# Shaping a minibinder for LolD 1

The site on LolD 1, a lipoprotein-releasing system ATP-binding protein from Rhodopseudomonas palustris, mixes nonpolar side chains with charged groups and exposed loop backbone. A binder has to cover the greasy surface while compensating any polar group that it cuts off from water. Here a helical minibinder of 67 residues is varied against that surface, and each mutant is compared with the running best, initially the starting design.

Target sequence: MADVLKLDGIRKSYNVGTPVETEVLHGIDLTMQRGDFLALMGPSGSGKSTLLNIIGLLDRPTGGRLLINGEDTGQLSDSALTHLRGHAIGFVFQYHYLISAFTARENVMMPMLVDRGRPDAAMEKRADELLDRVGLSRWRNNSATNMSGGQQQRVAVARALAMDPDLVLADEPTGNLDTKSANDVFELMRQINRERGTTFLLVTHNDDLAERCDRIVRVVDGKIAG

Starting binder sequence: MLTDEQKREIHAFYGYYSGKYEDFLRAESLEEFEKTLDEEQLARLNFLVEWANELVEKREREEEENQ

In silico complex, binder last:
Amino acid sequence: MADVLKLDGIRKSYNVGTPVETEVLHGIDLTMQRGDFLALMGPSGSGKSTLLNIIGLLDRPTGGRLLINGEDTGQLSDSALTHLRGHAIGFVFQYHYLISAFTARENVMMPMLVDRGRPDAAMEKRADELLDRVGLSRWRNNSATNMSGGQQQRVAVARALAMDPDLVLADEPTGNLDTKSANDVFELMRQINRERGTTFLLVTHNDDLAERCDRIVRVVDGKIAG
Amino acid sequence: MLTDEQKREIHAFYGYYSGKYEDFLRAESLEEFEKTLDEEQLARLNFLVEWANELVEKREREEEENQ
């Protein structure tokens, strides 16, 4: 089984070369294999968000190696990194960031449109299949504003899967939902993981949800804690 | 036609996809954000906005016909 994600001694500093230089990540080692459903936890200020941004290819580390499917991301140009981010990594955010002018279907199509430009029947078919997978077939033509918060987050989950990513990063994906909706969205992601083998990294402060993942990784003061 | 806020939503999403979200947050206008993009990026963003305008206009026509 190939490693989907490997961090080898990942370090991150800010304001490098200035008097206020601050190292936030102090050598992070982490490996995820296909099908993993992992919780990432840590207190405020632990480096958790910095780590998530590096894994998501939104920021570069200052030291160490980050490999996605065995490819060393440190060797990639900015253009190649953007392409890798769009194809290999799906994102689910605490705030869904759905486009209010778009239907559920059109929101799910967005990553494909950003990647390929023009809409076509294959993109629409893909979006419809994904909406079916998240239980929203009947809402595919609903405006994003005409859906509940839980439904909106399910659309965001479908959108995260649009490019058939190797890894889905979910940053507090239920943090703005009531308890029932939060459980429903969590179970949706878990079902996708179990049935399709999709790899998930879930950032959460919710102990109950974290205990339902395959394992918990804790970040304290810029390091993986035992 | 898209509202300014709806255009902003598309720009924000594109900023995130392209790795330019910090530039989006700091820009004082959509035009200022667009200046941070290269030619290919800008063409893709403009296509998304144009496609979205077309969808909104089509729905407005359909709503009038269903009147």
């Amino acid at each position: 089984m190939a490693d989907v994600l490997k961090l080898d001694g990942i370090r991150k500093s800010y304001n490098v070369g200035t008097p206020v230089e601050t190292e936030v990540l102090h050598g992070i080692d982490l490996t995820m294999q296909r099908g993993d459903f992992l919780a990432l936890m840590g207190p405020s200020g632990s480096g958790k968000s910095t780590l998530l941004n590096i894994i998501g290819l939104l920021d570069r580390p200052t030291g160490g190696r980050l490999l996605i499917n065995g490819e060393d991301t440190g060797q990639l140009s900015d253009s190649a990194l953007t392409h890798l981010r769009g194809h290999a990594i799906g994102f689910v955010f605490q705030y869904h960031y759905l486009i209010s002018a778009f239907t559920a279907r059109e929101n799910v199509m967005m990553p494909m449109l950003v990647d390929r430009g023009r809409p076509d029947a294959a993109m629409e078919k893909r979006a419809d299949e994904l909406l079916d997978r998240v239980g929203l077939s009947r809402w595919r033509n609903n405006s994003a504003t005409n859906m509940s918060g839980g439904q909106q987050q399910r659309v965001a989950v479908a959108r995260a899967l649009a490019m058939d990513p190797d890894l889905v990063l979910a940053d507090e994906p239920t943090g703005n939902l009531d308890t029932k909706s939060a459980n429903d969205v969590f179970e949706l992601m878990r079902q996708i993981n179990r049935e399709r083998g999709t790899t998930f990294l879930l950032v959460t402060h919710n102990d109950d949800l974290a205990e339902r993942c395959d394992r918990i990784v804790r970040v304290v003061d810029g390091k993986i804690a035992g | 036609m898209l509202t300014d806020e709806q255009k902003r939503e598309i720009h924000a999403f594109y900023g995130y996809y392209s790795g330019k979200y910090e530039d989006f947050l700091r820009a004082e206008s959509l035009e200022e954000f667009e200046k941070t993009l290269d030619e290919e990026q800008l063409a893709r963003l403009n296509f998304l906005v144009e496609w979205a305008n077309e969808l909104v206009e089509k729905r407005e026509r359909e709503e009038e016909e269903n009147q």

All structures and binding outcomes described here are computational predictions, not experimental observations.

## 1. Arg59 to Lys

With Arg59 changed to Lys, the modelled complex appears less stable than that of the running best. Like arginine, lysine forms a salt bridge with target Glu106 and a hydrogen bond to the backbone of target Ala101. These contacts do not explain the loss, although arginine's broader guanidinium group may span the partners more comfortably.

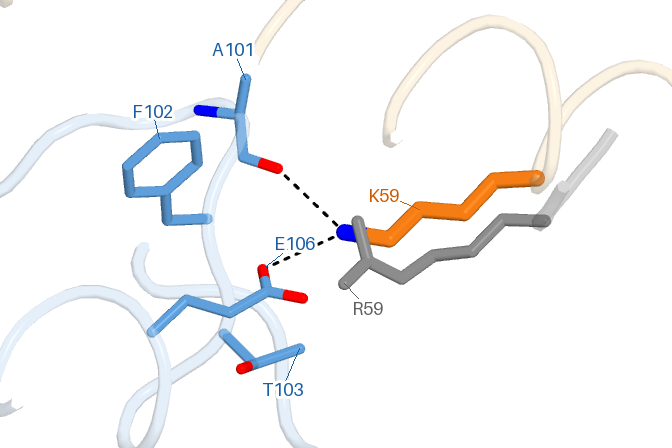
Binder Arg59 (gray) to Lys (orange), with target Ala101, Phe102, Thr103 and Glu106 in blue. These views use one predicted model apiece and draw its polar contacts as dashes; the description keeps to bonds found in a majority of the models.

## 2. Arg59 to Ile

Arg59 to Ile is predicted to make a far looser binder than the running best. Isoleucine only grazes target Ala101, giving up the backbone hydrogen bond and the salt bridge to target Glu106. A short hydrocarbon can supply neither, which probably accounts for the large penalty.

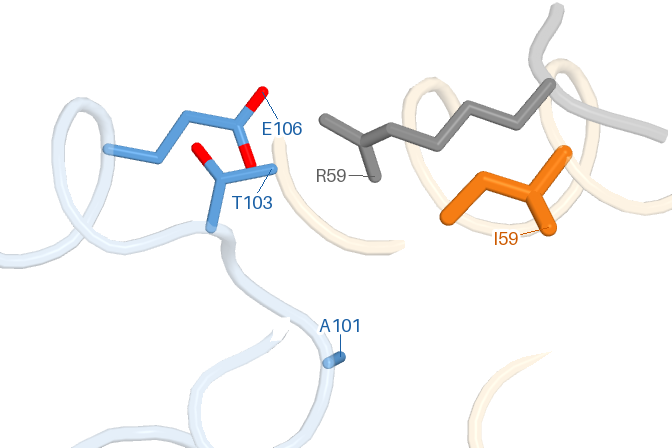
Binder Arg59 to Ile, beside target Ala101, Thr103 and Glu106.

## 3. Ser18 to Glu

With Ser18 to Glu, predicted affinity stays at about the level of the running best. Glutamate keeps the backbone hydrogen bond to target Arg85 and adds contact with target Val114. A main-chain bond plausibly depends little on the side chain. Ser18 is kept.

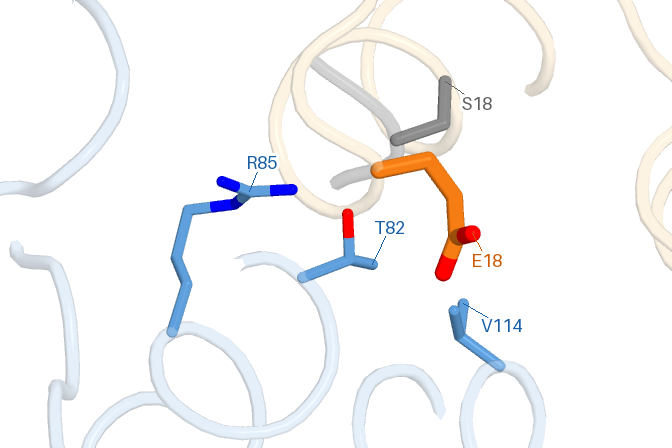
Binder Ser18 to Glu, with target Thr82, Arg85 and Val114.

## 4. Arg59 to Phe

The computed outcome of Arg59 to Phe is a large loss of binding. The ring finds no lasting partner, and the links to target Ala101 and Glu106 disappear. Bulk seems to be no substitute for charge and hydrogen bonding here.

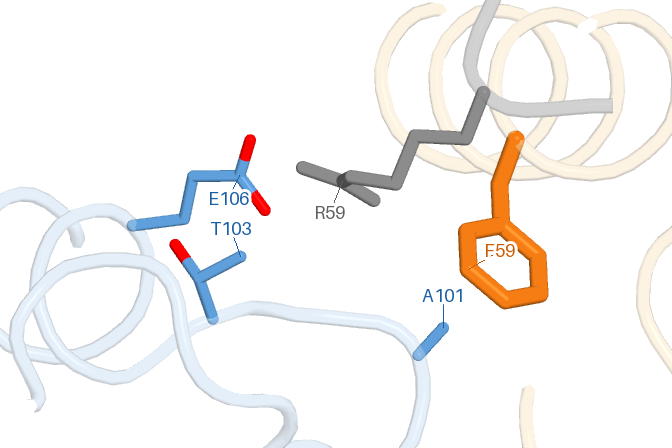
Binder Arg59 to Phe, with target Ala101, Thr103 and Glu106.

## 5. Leu55 to Val

The Leu55 to Val mutant is predicted to bind about as well as the running best. Either side chain, in the binder's fourth helix, rests against target Glu106, so the smaller one appears sufficient. The change is not carried forward.

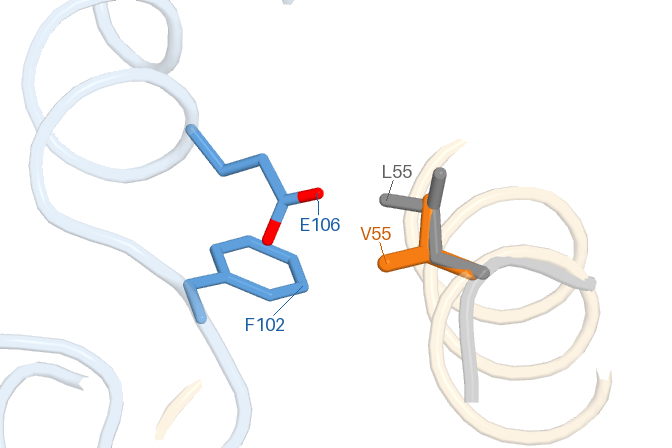
Binder Leu55 to Val, beside target Phe102 and Glu106.

## 6. Val56 to Gln

Carrying Val56 to Gln, the binder forms a modelled complex that appears slightly less stable than that of the running best. Valine brushes target Ala101, whereas glutamine has no persistent contact. The small cost may reflect this or shifts elsewhere, such as binder Phe13 leaving target Pro111.

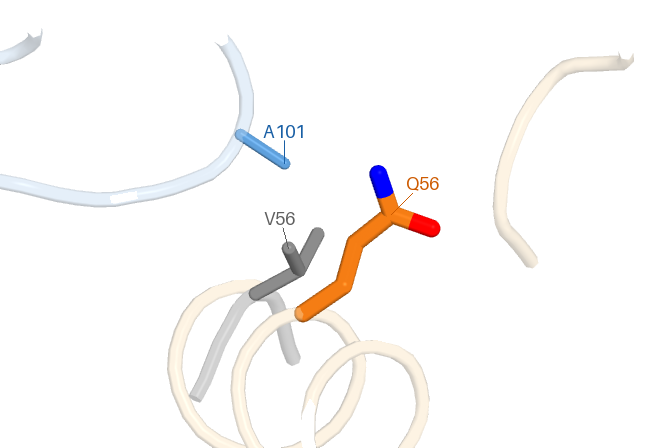
Binder Val56 to Gln, shown with target Ala101.

## 7. Glu22 to Ile

Glu22 to Ile is expected to make a tighter binder than the running best. In the binder's second helix, glutamate has no settled partner, while isoleucine lies against target Asp59. Glu22 approaches that same acidic residue in mutants 4 and 5, so the change may relieve charge repulsion as well as add packing. Ile22 joins the running best.

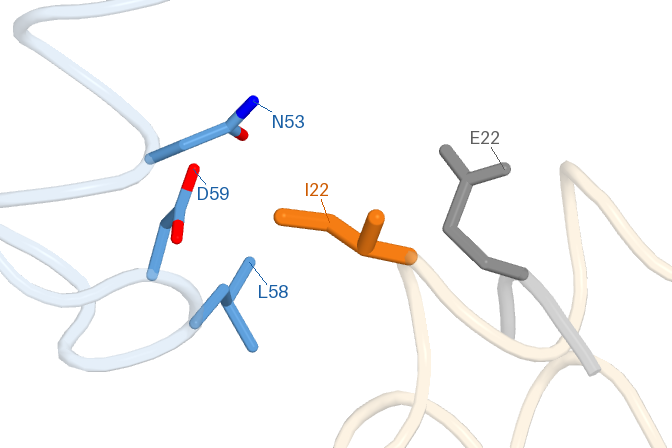
Binder Glu22 to Ile, with target Asn53, Leu58 and Asp59.

## 8. Arg59 to Lys

With Arg59 to Lys, now alongside Ile22, predicted affinity falls below that of the running best. Lysine again preserves the bonds to target Ala101 and Glu106. The repeated result suggests that the shape of the charged group matters, though the contacts do not establish why.

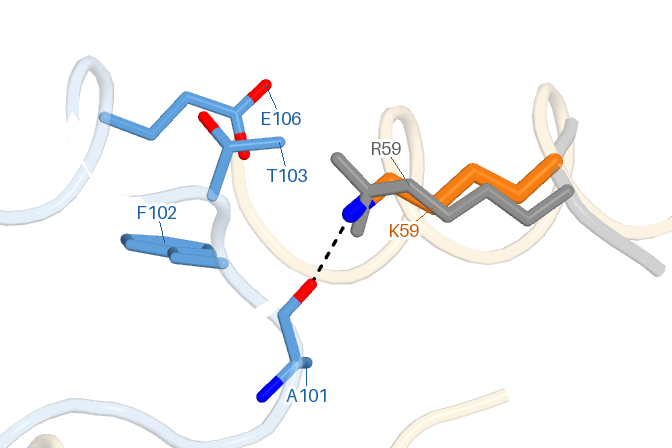
Binder Arg59 to Lys, beside target Ala101, Phe102, Thr103 and Glu106.

## 9. Glu9 to His and Ile22 to His

Together, Glu9 to His and Ile22 to His bring a predicted loss of binding. Binder Glu9 sits against target Ile99 and Ser100, hydrogen bonding to the serine's side chain and backbone. His9 instead contacts target Tyr95 and Tyr97, with hydrogen bonds to Tyr95 and the backbone of target Leu98. Binder His22 leaves target Asp59 to hydrogen bond with target Asn53. The new bonds apparently fail to repay what is lost, but neither change can be blamed alone.

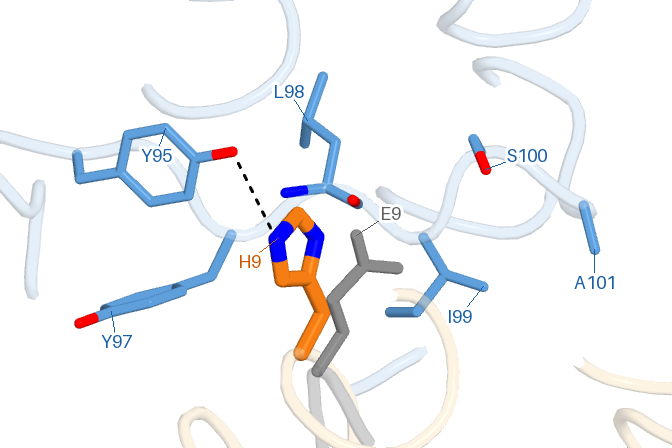
Binder Glu9 to His, with target Tyr95, Tyr97, Leu98, Ile99 and Ser100.

## 10. Tyr17 to Leu

As a variant of the running best, Tyr17 to Leu is computed to be about equally effective. Leucine keeps tyrosine's contact with target Val114 and reaches target Pro111, while binder Phe13 loses touch with both. Coverage of this nonpolar patch seems merely redistributed, and Tyr17 stays.

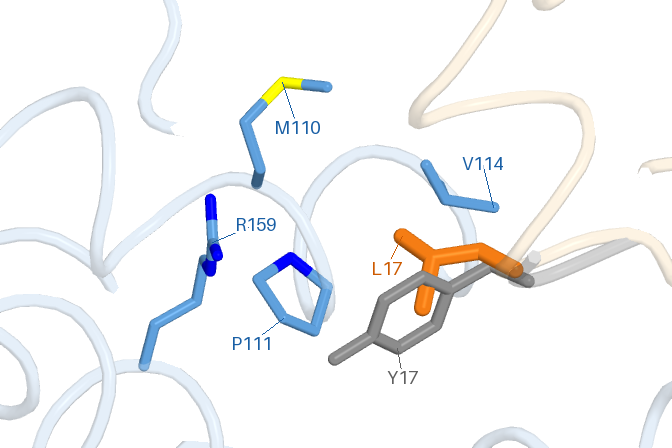
Binder Tyr17 to Leu, with target Met110, Pro111, Val114 and Arg159.

## 11. Arg44 to Lys

With Arg44 changed to Lys, the modelled complex appears about as stable as that of the running best. Arginine hydrogen bonds to the backbone of target Val114 and Asp115 and touches target Gly117. Lysine keeps the bond to Val114 and leans against that residue, which appears to be enough. Arg44 is retained.

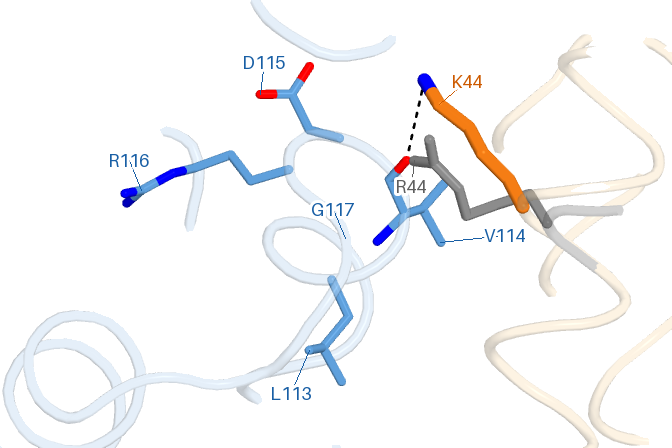
Binder Arg44 to Lys, beside target Val114, Asp115 and Gly117.

## 12. Arg59 to Gln

Arg59 to Gln is predicted to loosen binding greatly relative to the running best. Glutamine holds neither target Ala101 nor Glu106. It can donate hydrogen bonds but is shorter than arginine and neutral, suggesting that polarity without reach and positive charge is inadequate.

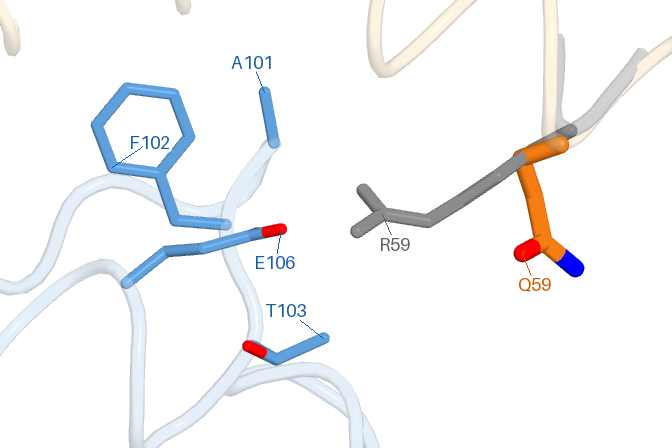
Binder Arg59 to Gln, with target Ala101, Phe102, Thr103 and Glu106.

## 13. Ala52 to Gly

With Ala52 to Gly, predicted affinity improves over the running best. Alanine, in the fourth helix, presses against target Phe102, which glycine only skims. The contacts leave the gain unexplained, particularly as glycine usually destabilizes a helix. Gly52 is carried forward.

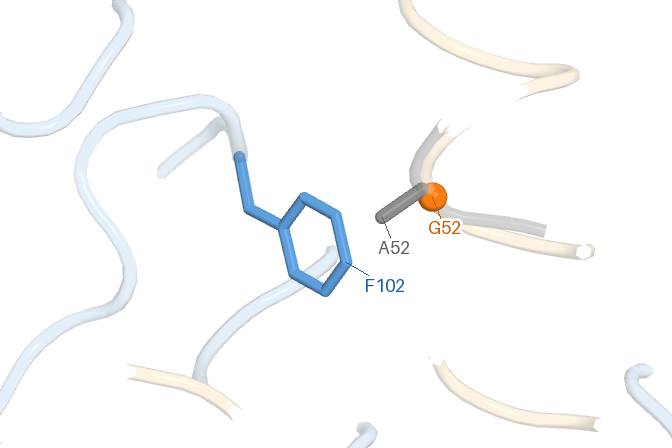
Binder Ala52 to Gly, shown with target Phe102.

## 14. Tyr21 to Leu

The computed outcome of Tyr21 to Leu is no real change in binding. Leucine gives up the hydrogen bond to target Tyr97 and makes only glancing contact with target Phe93. Binder Tyr16 meanwhile gains hydrogen bonds with target Arg85 and Ile89, which may compensate. Tyr21 remains.

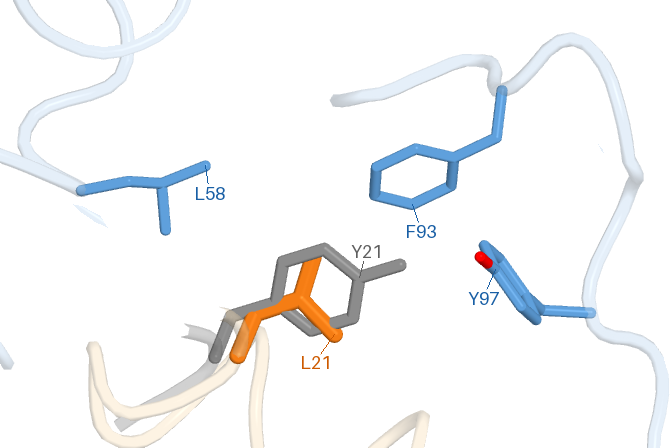
Binder Tyr21 to Leu, with target Leu58, Phe93 and Tyr97.

## 15. Tyr16 to Ile

The Tyr16 to Ile mutant is predicted to be a stronger binder than the running best. This first-helix position stays against target Phe91 and Phe93 and trades target Leu58 for Tyr97. Binder Tyr21 takes up the contact with Leu58, and binder Ala12 also meets Tyr97. A compact, branched side chain may let the helix settle better against this aromatic cluster. Ile16 enters the running best.

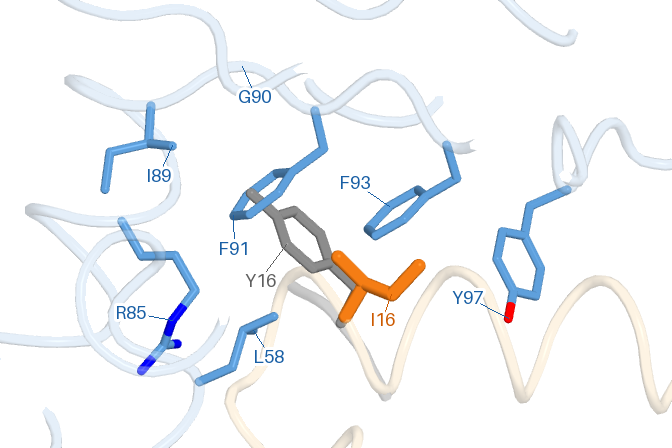
Binder Tyr16 to Ile, among target Leu58, Phe91, Phe93 and Tyr97.

## 16. Ala12 to Leu and Trp51 to Tyr

Carrying Ala12 to Leu and Trp51 to Tyr, the binder forms a modelled complex that appears slightly more stable than that of the running best. Leu12 offers target Tyr97 a larger nonpolar surface than alanine does, while binder Tyr21 loses its hold on that ring. Tyr51 keeps tryptophan's contacts with target Leu113 and Pro119 but drops those with target Phe102 and Glu106. The small gain cannot be assigned to either change, and both are kept.

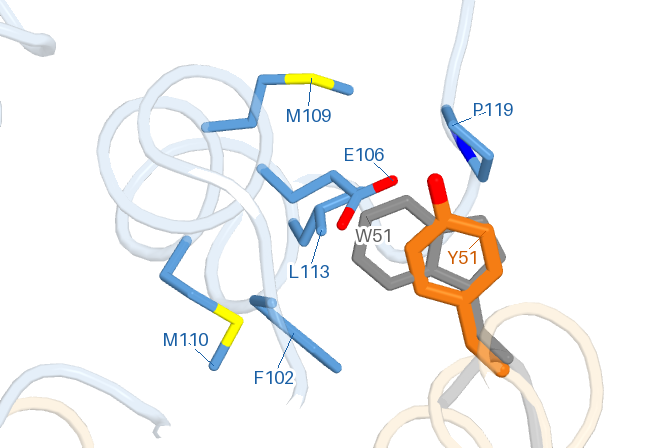
Binder Trp51 to Tyr, with target Phe102, Glu106, Leu113 and Pro119.

## The overall best design

Mutant 16 ranks highest, combining Ala12 to Leu, Tyr16 to Ile, Glu22 to Ile, Trp51 to Tyr and Ala52 to Gly. It is predicted to bind far better than the starting design, and its interface is modelled with confidence.

Final binder sequence: MLTDEQKREIHLFYGIYSGKYIDFLRAESLEEFEKTLDEEQLARLNFLVEYGNELVEKREREEEENQ

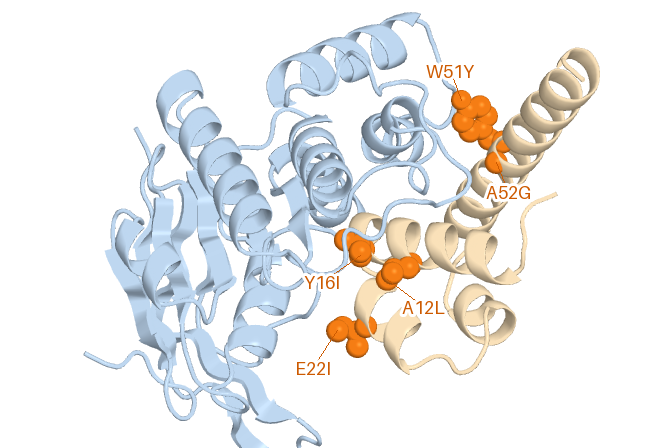
The final complex, with the target pale blue, the binder pale orange and side chains that differ from the start as orange spheres.

## What this target wants from a binder

The predictions favor broad nonpolar coverage, mainly from the binder's first and fourth helices. Isoleucine is preferred to tyrosine at binder position 16, against target Phe91, Phe93 and Tyr97, and to glutamate at position 22, beside target Asp59. Binder Phe13 and Tyr17 cover target Pro111 and Val114, while binder Phe47, Leu48 and Tyr51 line the target stretch from Met110 to Pro119. Phe13, Phe47 and Leu48 are never varied, so their roles rest on contacts alone. Binder Gly52 is favored for unclear reasons, and Leu12 and Tyr51 are supported only as a pair.

The clearest polar preference is for arginine at binder position 59, bridging target Glu106 and the backbone of target Ala101. Binder Glu9 bonds to target Ser100, though its contribution is not isolated. Position 44 accepts either arginine or lysine as a donor to the target backbone. The binder also tolerates leucine at 17 or 21, glutamate at 18 and valine at 55.

The predictions argue most strongly against uncharged residues at binder position 59, where even lysine carries a cost. They also disfavor glutamate at 22, histidines at 9 and 22 together and, mildly, glutamine at 56.